User: The target is a NUDIX domain-containing protein from Actinomycetes.

Target sequence: MTEAERPKIGVGVMLLRDSAILLGRRLRAHGAGSYGWCGGHVEFGESLEEAAAREVMEESGLEVHGLSLLCVSNVREYGRHYIDIEFVADTLEGTPVVREPDRLESWAWYPLDSPPSPLFLPVQLALHSYRSGQMYNP

Starting minibinder: SLNMSFEEAYQSIVAEVAAETGGLGVDTPEDLEEIREVMENLLRKDPDMTYEQVLEQVRGFVTHMP

This is the structural model for those sequences.
Amino acid sequence: MTEAERPKIGVGVMLLRDSAILLGRRLRAHGAGSYGWCGGHVEFGESLEEAAAREVMEESGLEVHGLSLLCVSNVREYGRHYIDIEFVADTLEGTPVVREPDRLESWAWYPLDSPPSPLFLPVQLALHSYRSGQMYNP
Amino acid sequence: SLNMSFEEAYQSIVAEVAAETGGLGVDTPEDLEEIREVMENLLRKDPDMTYEQVLEQVRGFVTHMP
């Protein structure tokens, strides 16, 4: 019997400043050409907040503080399954830079009420939660 | 069912999606391996999926577009 596939655990961070959110165009599958924000996998031994802050620093160079839970999404789409845990940062320091240019084209601040299209699915779900207050996306 | 071998379907789907995206999301070994894994997962869960159903899911995976 082949090893059973298990869901992966991901985190991400909504960075909000002056009613704009930081998004970048993704270059790799999955969701290539869609807009997403900082995020990645949780590593062994990390808290969720530690993983989220680490991914923000690794991908953008930004330092974040005061992470609050935004949503948990049970993402089961396109032949993939992962549990996605999204945060909102209270404060951020620095200027975003693209630190992984083979994976992300650019960073820019987009109006929260008119984000670019298409959105990376976990980001789409997280924005739904942000607007509605429904924290769990099954 | 696919009505062809897995490899034939994989090669055909990769080519079709690459043509649609101009190569975006389909042009690195990592992208290609991820697409293979998606197809394997889909067919493991539902062996009766048709070529068109698998293609639609791979399109969504690569670009989140139908």

All structures here, and all verdicts on whether a change helps binding, are computed rather than measured.

The first step is E30N/L42E/R44H. Binder E30 forms salt bridges with target R28 and R103, binder L42 rests on target G79, and binder R44 pairs with target E5. Is the predicted binder better, worse or equivalent?

Advisor: Worse, with no reliable placement on the target. Removing two charged partners while putting an acid at a nonpolar contact may be too much together.

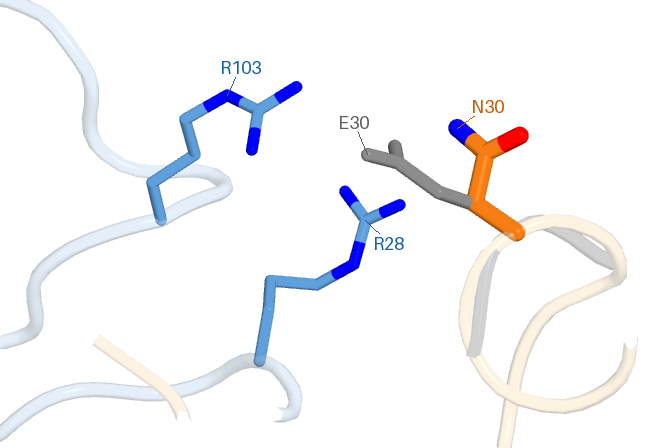
E30N overlaid on the earlier pose near target R28 and R103, with the old side chain gray, the new one orange and target residues blue. Throughout, dashed lines are the polar contacts of just the one model drawn; the text counts only contacts that most of the models share.

User: Binder D31 hydrogen-bonds to the backbone of target A29, and binder Q57 grazes target Y78 and G79. Does D31S/Q57Y tighten predicted binding?

Advisor: No, it weakens it, and the pose is uncertain. Serine may be too short for that bond, or tyrosine too bulky.

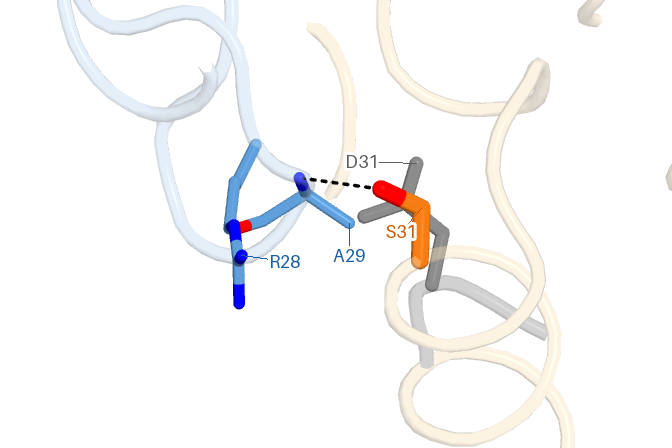
D31S beside target R28 and A29.

User: Binder T28 packs against and hydrogen-bonds to target R28, while binder E37 brushes target R80. Which way, if any, does T28I/E37Q move predicted binding?

Advisor: It stays about level. Isoleucine keeps the packing without the hydrogen bond, Q37 meets target E5, and binder E34 loses its salt bridge to target R80. Those polar links seem dispensable or compensated. The starting design remains the incumbent.

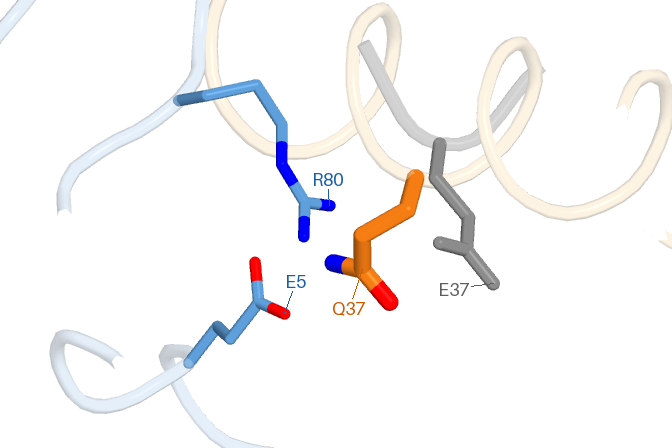
E37Q with target E5 and R80.

User: Binder F61 lies against target A29, H30, Y78 and R80, with a backbone bond to target G31. Binder D31 holds target A29, and binder L42 touches target G79. True or false: D31E/L42Y/F61L impairs recognition?

Advisor: True, as predicted, and no dependable pose emerges. Leucine may cover less surface than the ring, though either companion change could be responsible.

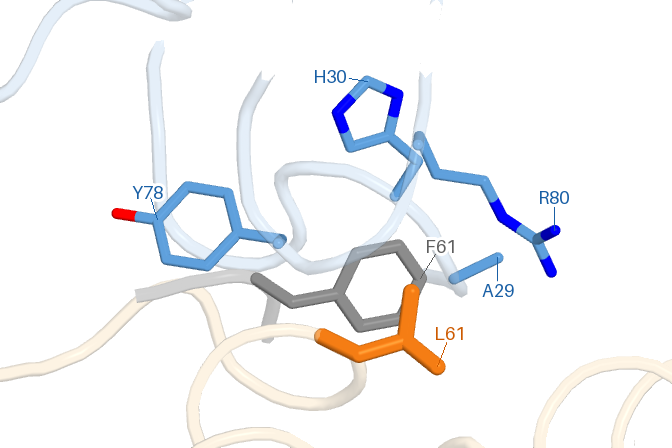
F61L among target A29, H30, Y78 and R80.

User: Is D31T/F61H, at that same A29 bond and ring contact on the target, an improvement?

Advisor: No, a predicted regression, with the docking unresolved. Histidine is smaller and more polar than phenylalanine, and threonine lacks aspartate's charge; either might matter.

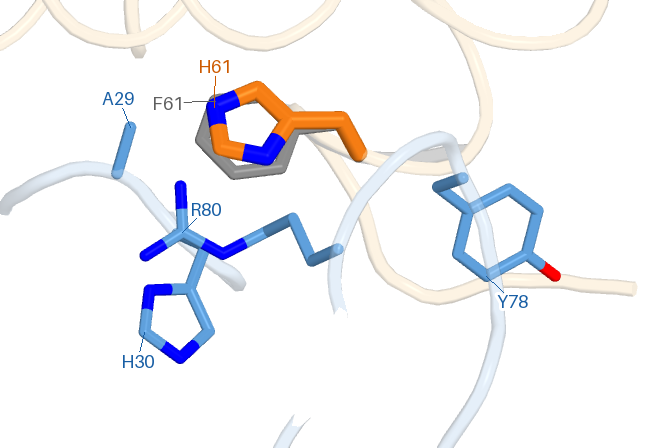
F61H among target A29, H30, Y78 and R80.

User: Binder E30 pairs with target R28 and R103, and binder E34 with target R80. How does E30F/E34D rate?

Advisor: As a worse predicted binder, without a settled pose. Deleting one acid and shortening another probably serves these arginines poorly.

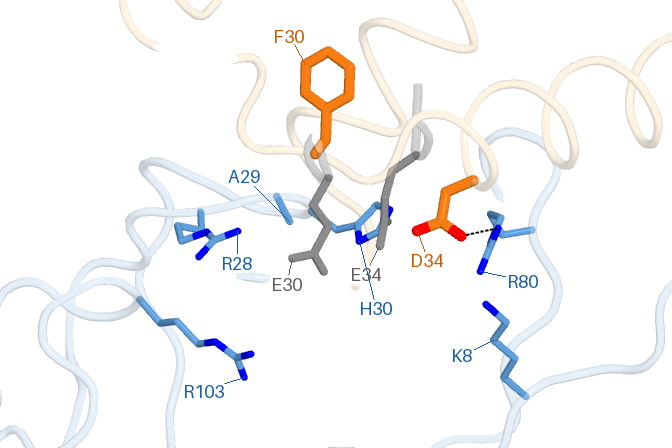
E30F/E34D near target R28, R80 and R103.

User: Binder H64 nestles against target H30, G31, Y78, F120 and L121. Does E30P/H64N, which also replaces the acid facing target R28 and R103, help?

Advisor: No, predicted binding falls and the placement is doubtful. Proline may disturb the binder's second helix, while asparagine offers less packing surface.

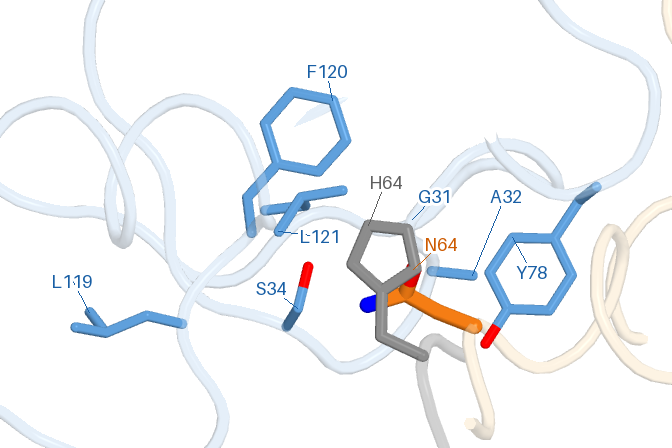
H64N near target G31, Y78, F120 and L121.

User: E30L/E37Q/F61Y alters that acid, the light touch on target R80, and the ring beside target Y78. Where does binding go?

Advisor: Downward in the prediction, with no trustworthy pose. E37Q was tolerated earlier, so suspicion falls on the lost charge at binder position 30 or the added hydroxyl at 61.

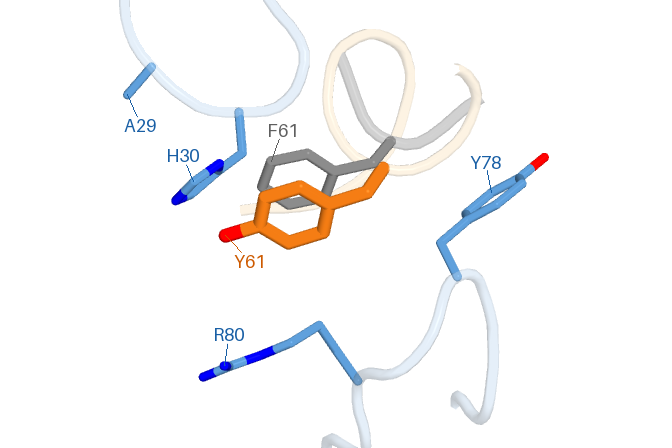
F61Y among target A29, H30, Y78 and R80.

User: Suppose I say D31Y/E37D, replacing the residues that bond to target A29 and skim target R80, harms recognition. True?

Advisor: True by the prediction, which cannot place the binder firmly. A large ring may fit poorly where a small acid meets the target backbone.

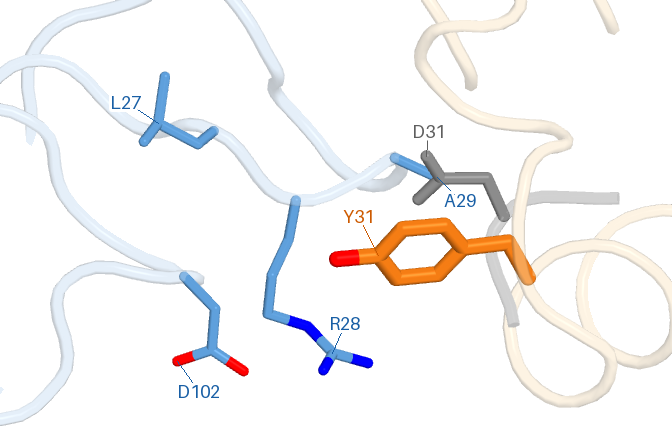
D31Y near target L27, R28, A29 and D102.

User: Binder V38 and F61 both lean on target R80, and binder T63 just reaches target G31 and A32. Is V38L/F61Y/T63F an advance?

Advisor: No, a predicted setback with an unclear binding mode. All three side chains grow, so crowding is plausible.

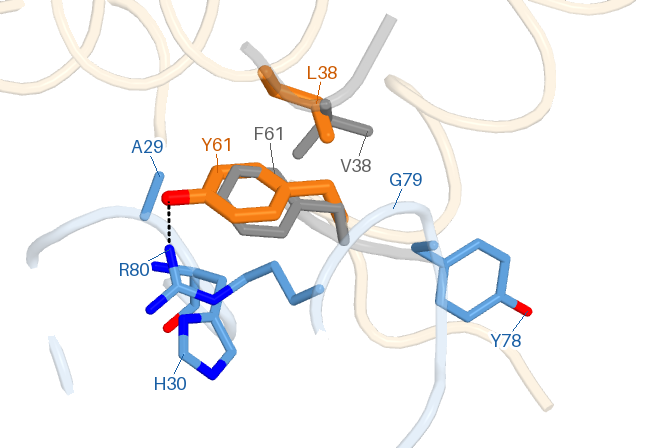
V38L/F61Y near target H30, Y78, G79 and R80.

User: Binder D27 and P66 sit in loops, neither with a lasting target contact. Is D27S/P66I better, worse or equivalent?

Advisor: Better, as predicted, and it becomes the incumbent. Neither new residue touches the target consistently, so contacts do not explain the gain.

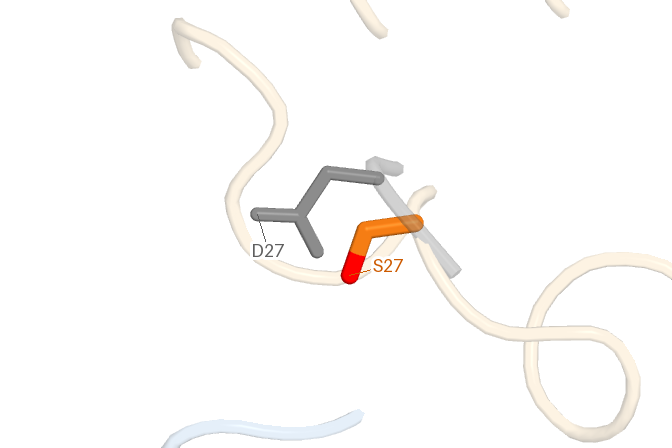
D27S, with no target residue close enough to draw.

User: Binder D31 still bonds to target A29, and binder G60 scarcely meets target Y78. Does adding D31W/G60Y strengthen binding?

Advisor: No, predicted binding is far weaker, and no convincing pose remains. Two large rings may overfill spaces suited to small residues.

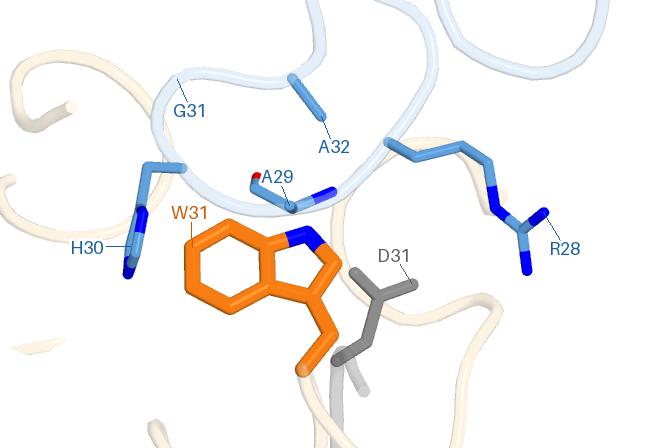
D31W beside target R28, A29, H30, G31 and A32.

User: Binder H64 now contacts target G31, Y78 and F120 and hydrogen-bonds to the backbone of target L121. With binder D31 still on target A29, which direction does D31N/H64Q take?

Advisor: Sharply downward in the prediction, leaving the pose undetermined. Amides can still hydrogen-bond, which suggests that the charge, the ring or both matter.

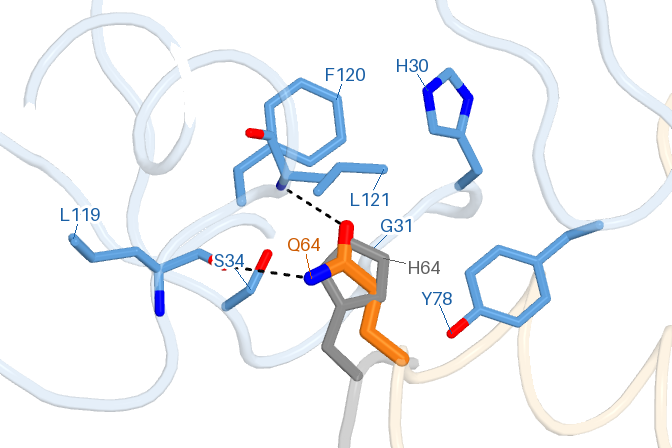
H64Q near target G31, Y78, F120 and L121.

User: Binder E40 has no stable contact, binder T63 grazes target G31 and A32, and binder H64 sits by target Y78, F120 and L121. Is it true that E40R/T63A/H64Y impairs recognition?

Advisor: Not true; predicted recognition improves greatly, making this the incumbent. The pose shifts. Binder Y64 packs against target Y78 and P118 and shares a backbone hydrogen bond with target L121. Binder A63 lightly touches target S34 and P118, and binder R40 brushes target M1.

Elsewhere, binder L24 leaves target L27 and gains target R28 and G31, while binder S27 reaches target H30. Binder T28 loses its packing on target R28, and binder E30 its salt bridge there. A larger ring beside a smaller neighbor may seat the third helix better, but no single change can take the credit.

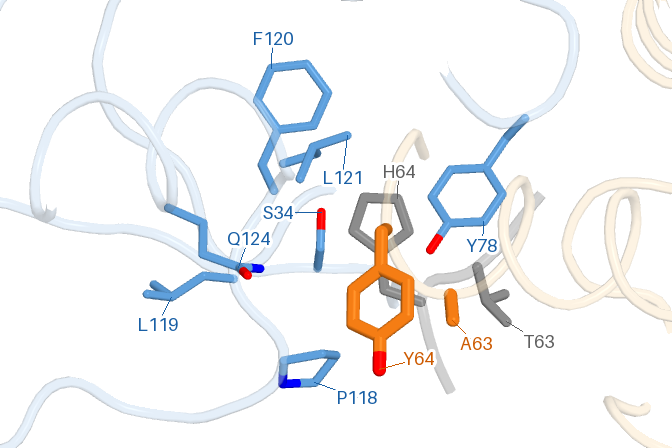
T63A/H64Y near target S34, Y78, P118 and L121.

User: Binder Q57 now hydrogen-bonds to the backbone of target Y78, and binder Y64 lies against target Y78 and P118. Does Q57L/Y64L improve on the incumbent?

Advisor: No, it is a large predicted regression, with no secure pose. Leucine supplies neither a side-chain hydrogen bond nor a flat ring, and both losses may count.

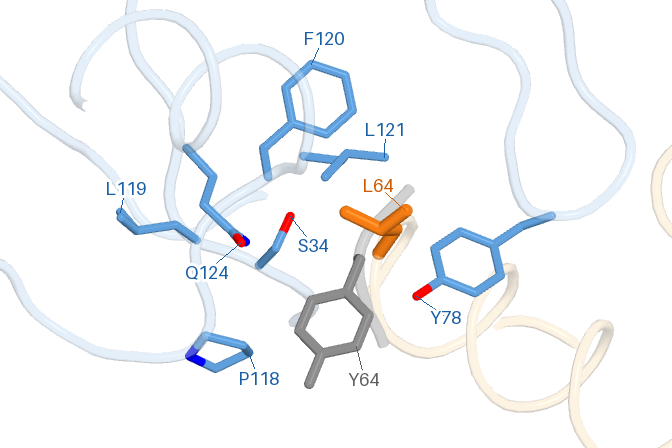
Y64L overlaid on the earlier pose near target Y78, P118 and L121.

User: Binder D31 now forms a salt bridge with target R28, binder E37 sits near the like-charged target E5, and binder Y64 meets target Y78 and P118. What is the verdict on D31E/E37A/Y64F?

Advisor: A much worse predicted binder, of uncertain placement. Any relief from charge repulsion seems outweighed, perhaps by the longer acid or the missing hydroxyl.

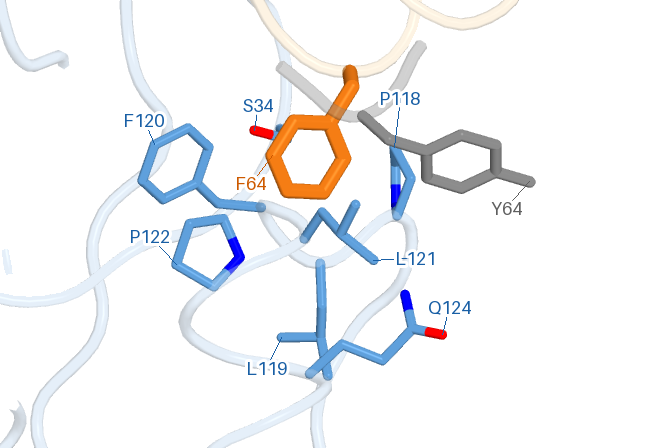
Y64F overlaid on the earlier pose near target P118, F120 and L121.

User: Does L42K/Y64W, at the contacts with target G79 and with target Y78 and P118, make the binder stick better?

Advisor: No, far worse in the prediction, and the docking is unreliable. Lysine puts charge at a close nonpolar contact, and tryptophan may be too wide.

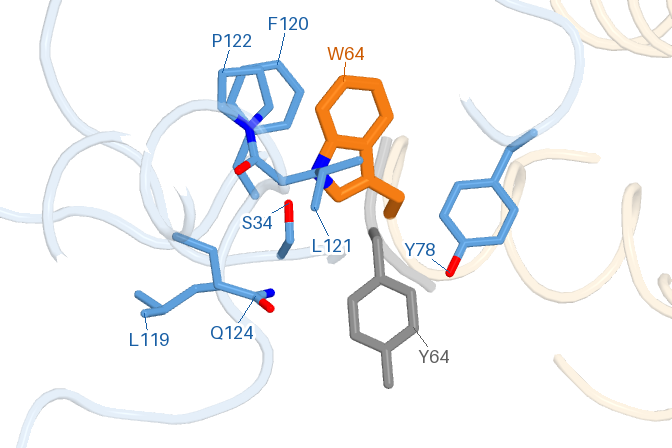
Y64W overlaid on the earlier pose near target Y78, F120 and L121.

User: Binder D31 pairs with target R28, and binder F61 now rests on target R80. How does D31E/F61M shift binding?

Advisor: Steeply downward, as computed, with no well-defined pose. Glutamate keeps the charge, so the acid's length or the flat ring against arginine may be what counts.

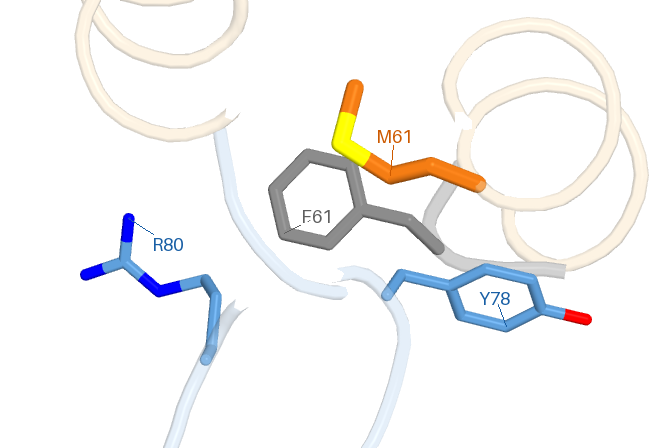
F61M beside target Y78 and R80.

User: Binder T28 skims target A29, binder E34 now pairs with target R28, and binder Y64 contacts target Y78 and P118. True or false: T28D/E34Y/Y64F damages recognition?

Advisor: True, predicted recognition suffers badly and the pose is in doubt. Tyrosine cannot keep the salt bridge at binder position 34, though the other changes may contribute.

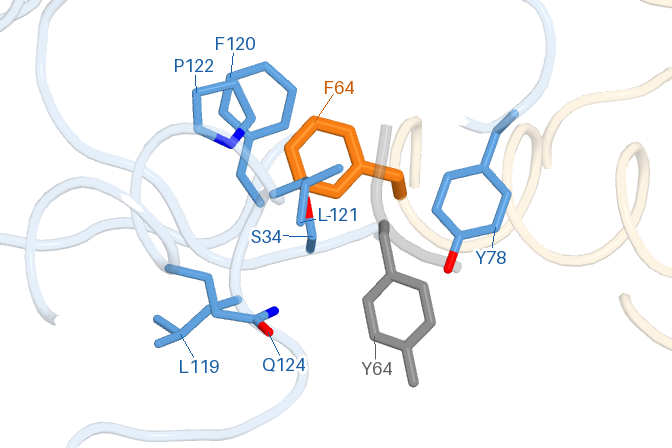
Y64F overlaid on the earlier pose near target Y78, F120 and L121.

User: Which design comes out best, and what does this target want?

Advisor: The best carries D27S/E40R/T63A/H64Y/P66I. It is predicted to bind far better than the start, with a confidently modelled interface.

Final sequence: SLNMSFEEAYQSIVAEVAAETGGLGVSTPEDLEEIREVMRNLLRKDPDMTYEQVLEQVRGFVAYMI

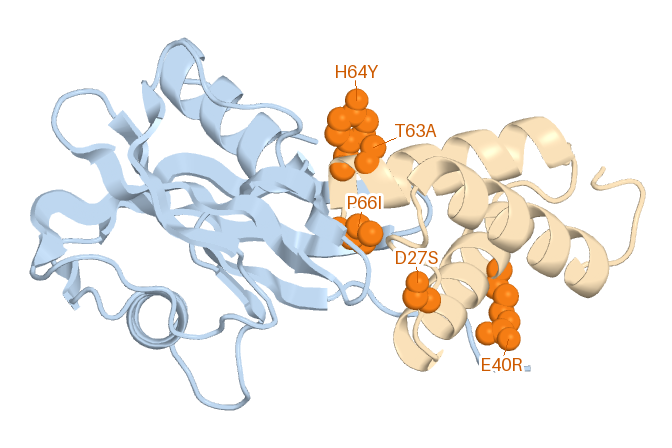
The whole final complex, with the target pale blue, the binder pale orange and side chains that differ from the start as orange spheres.

The predictions favor surrounding target R28 with acids, binder D31 and E34, and nonpolar side chains, binder L24 and I66. Binder I66 also hydrogen-bonds through its backbone to target S34.

Along target Y78, G79 and R80, they favor close packing from binder V38, L42 and F61, with the amides of binder N41 and Q57 bonding to the target backbone. Near the binder's end, they favor tyrosine at 64 against target Y78 and P118, beside a small A63 and a hydrophobic M65 that meets target Y78, Y82 and L121.

They discourage replacing binder D31 or F61, even conservatively, or exchanging binder L42 or Y64 for charged or differently shaped residues. Variants replacing binder E30 in the starting pose, or E34 in either pose, also fare worse. Every step combines changes, so these preferences are inferences rather than isolated effects.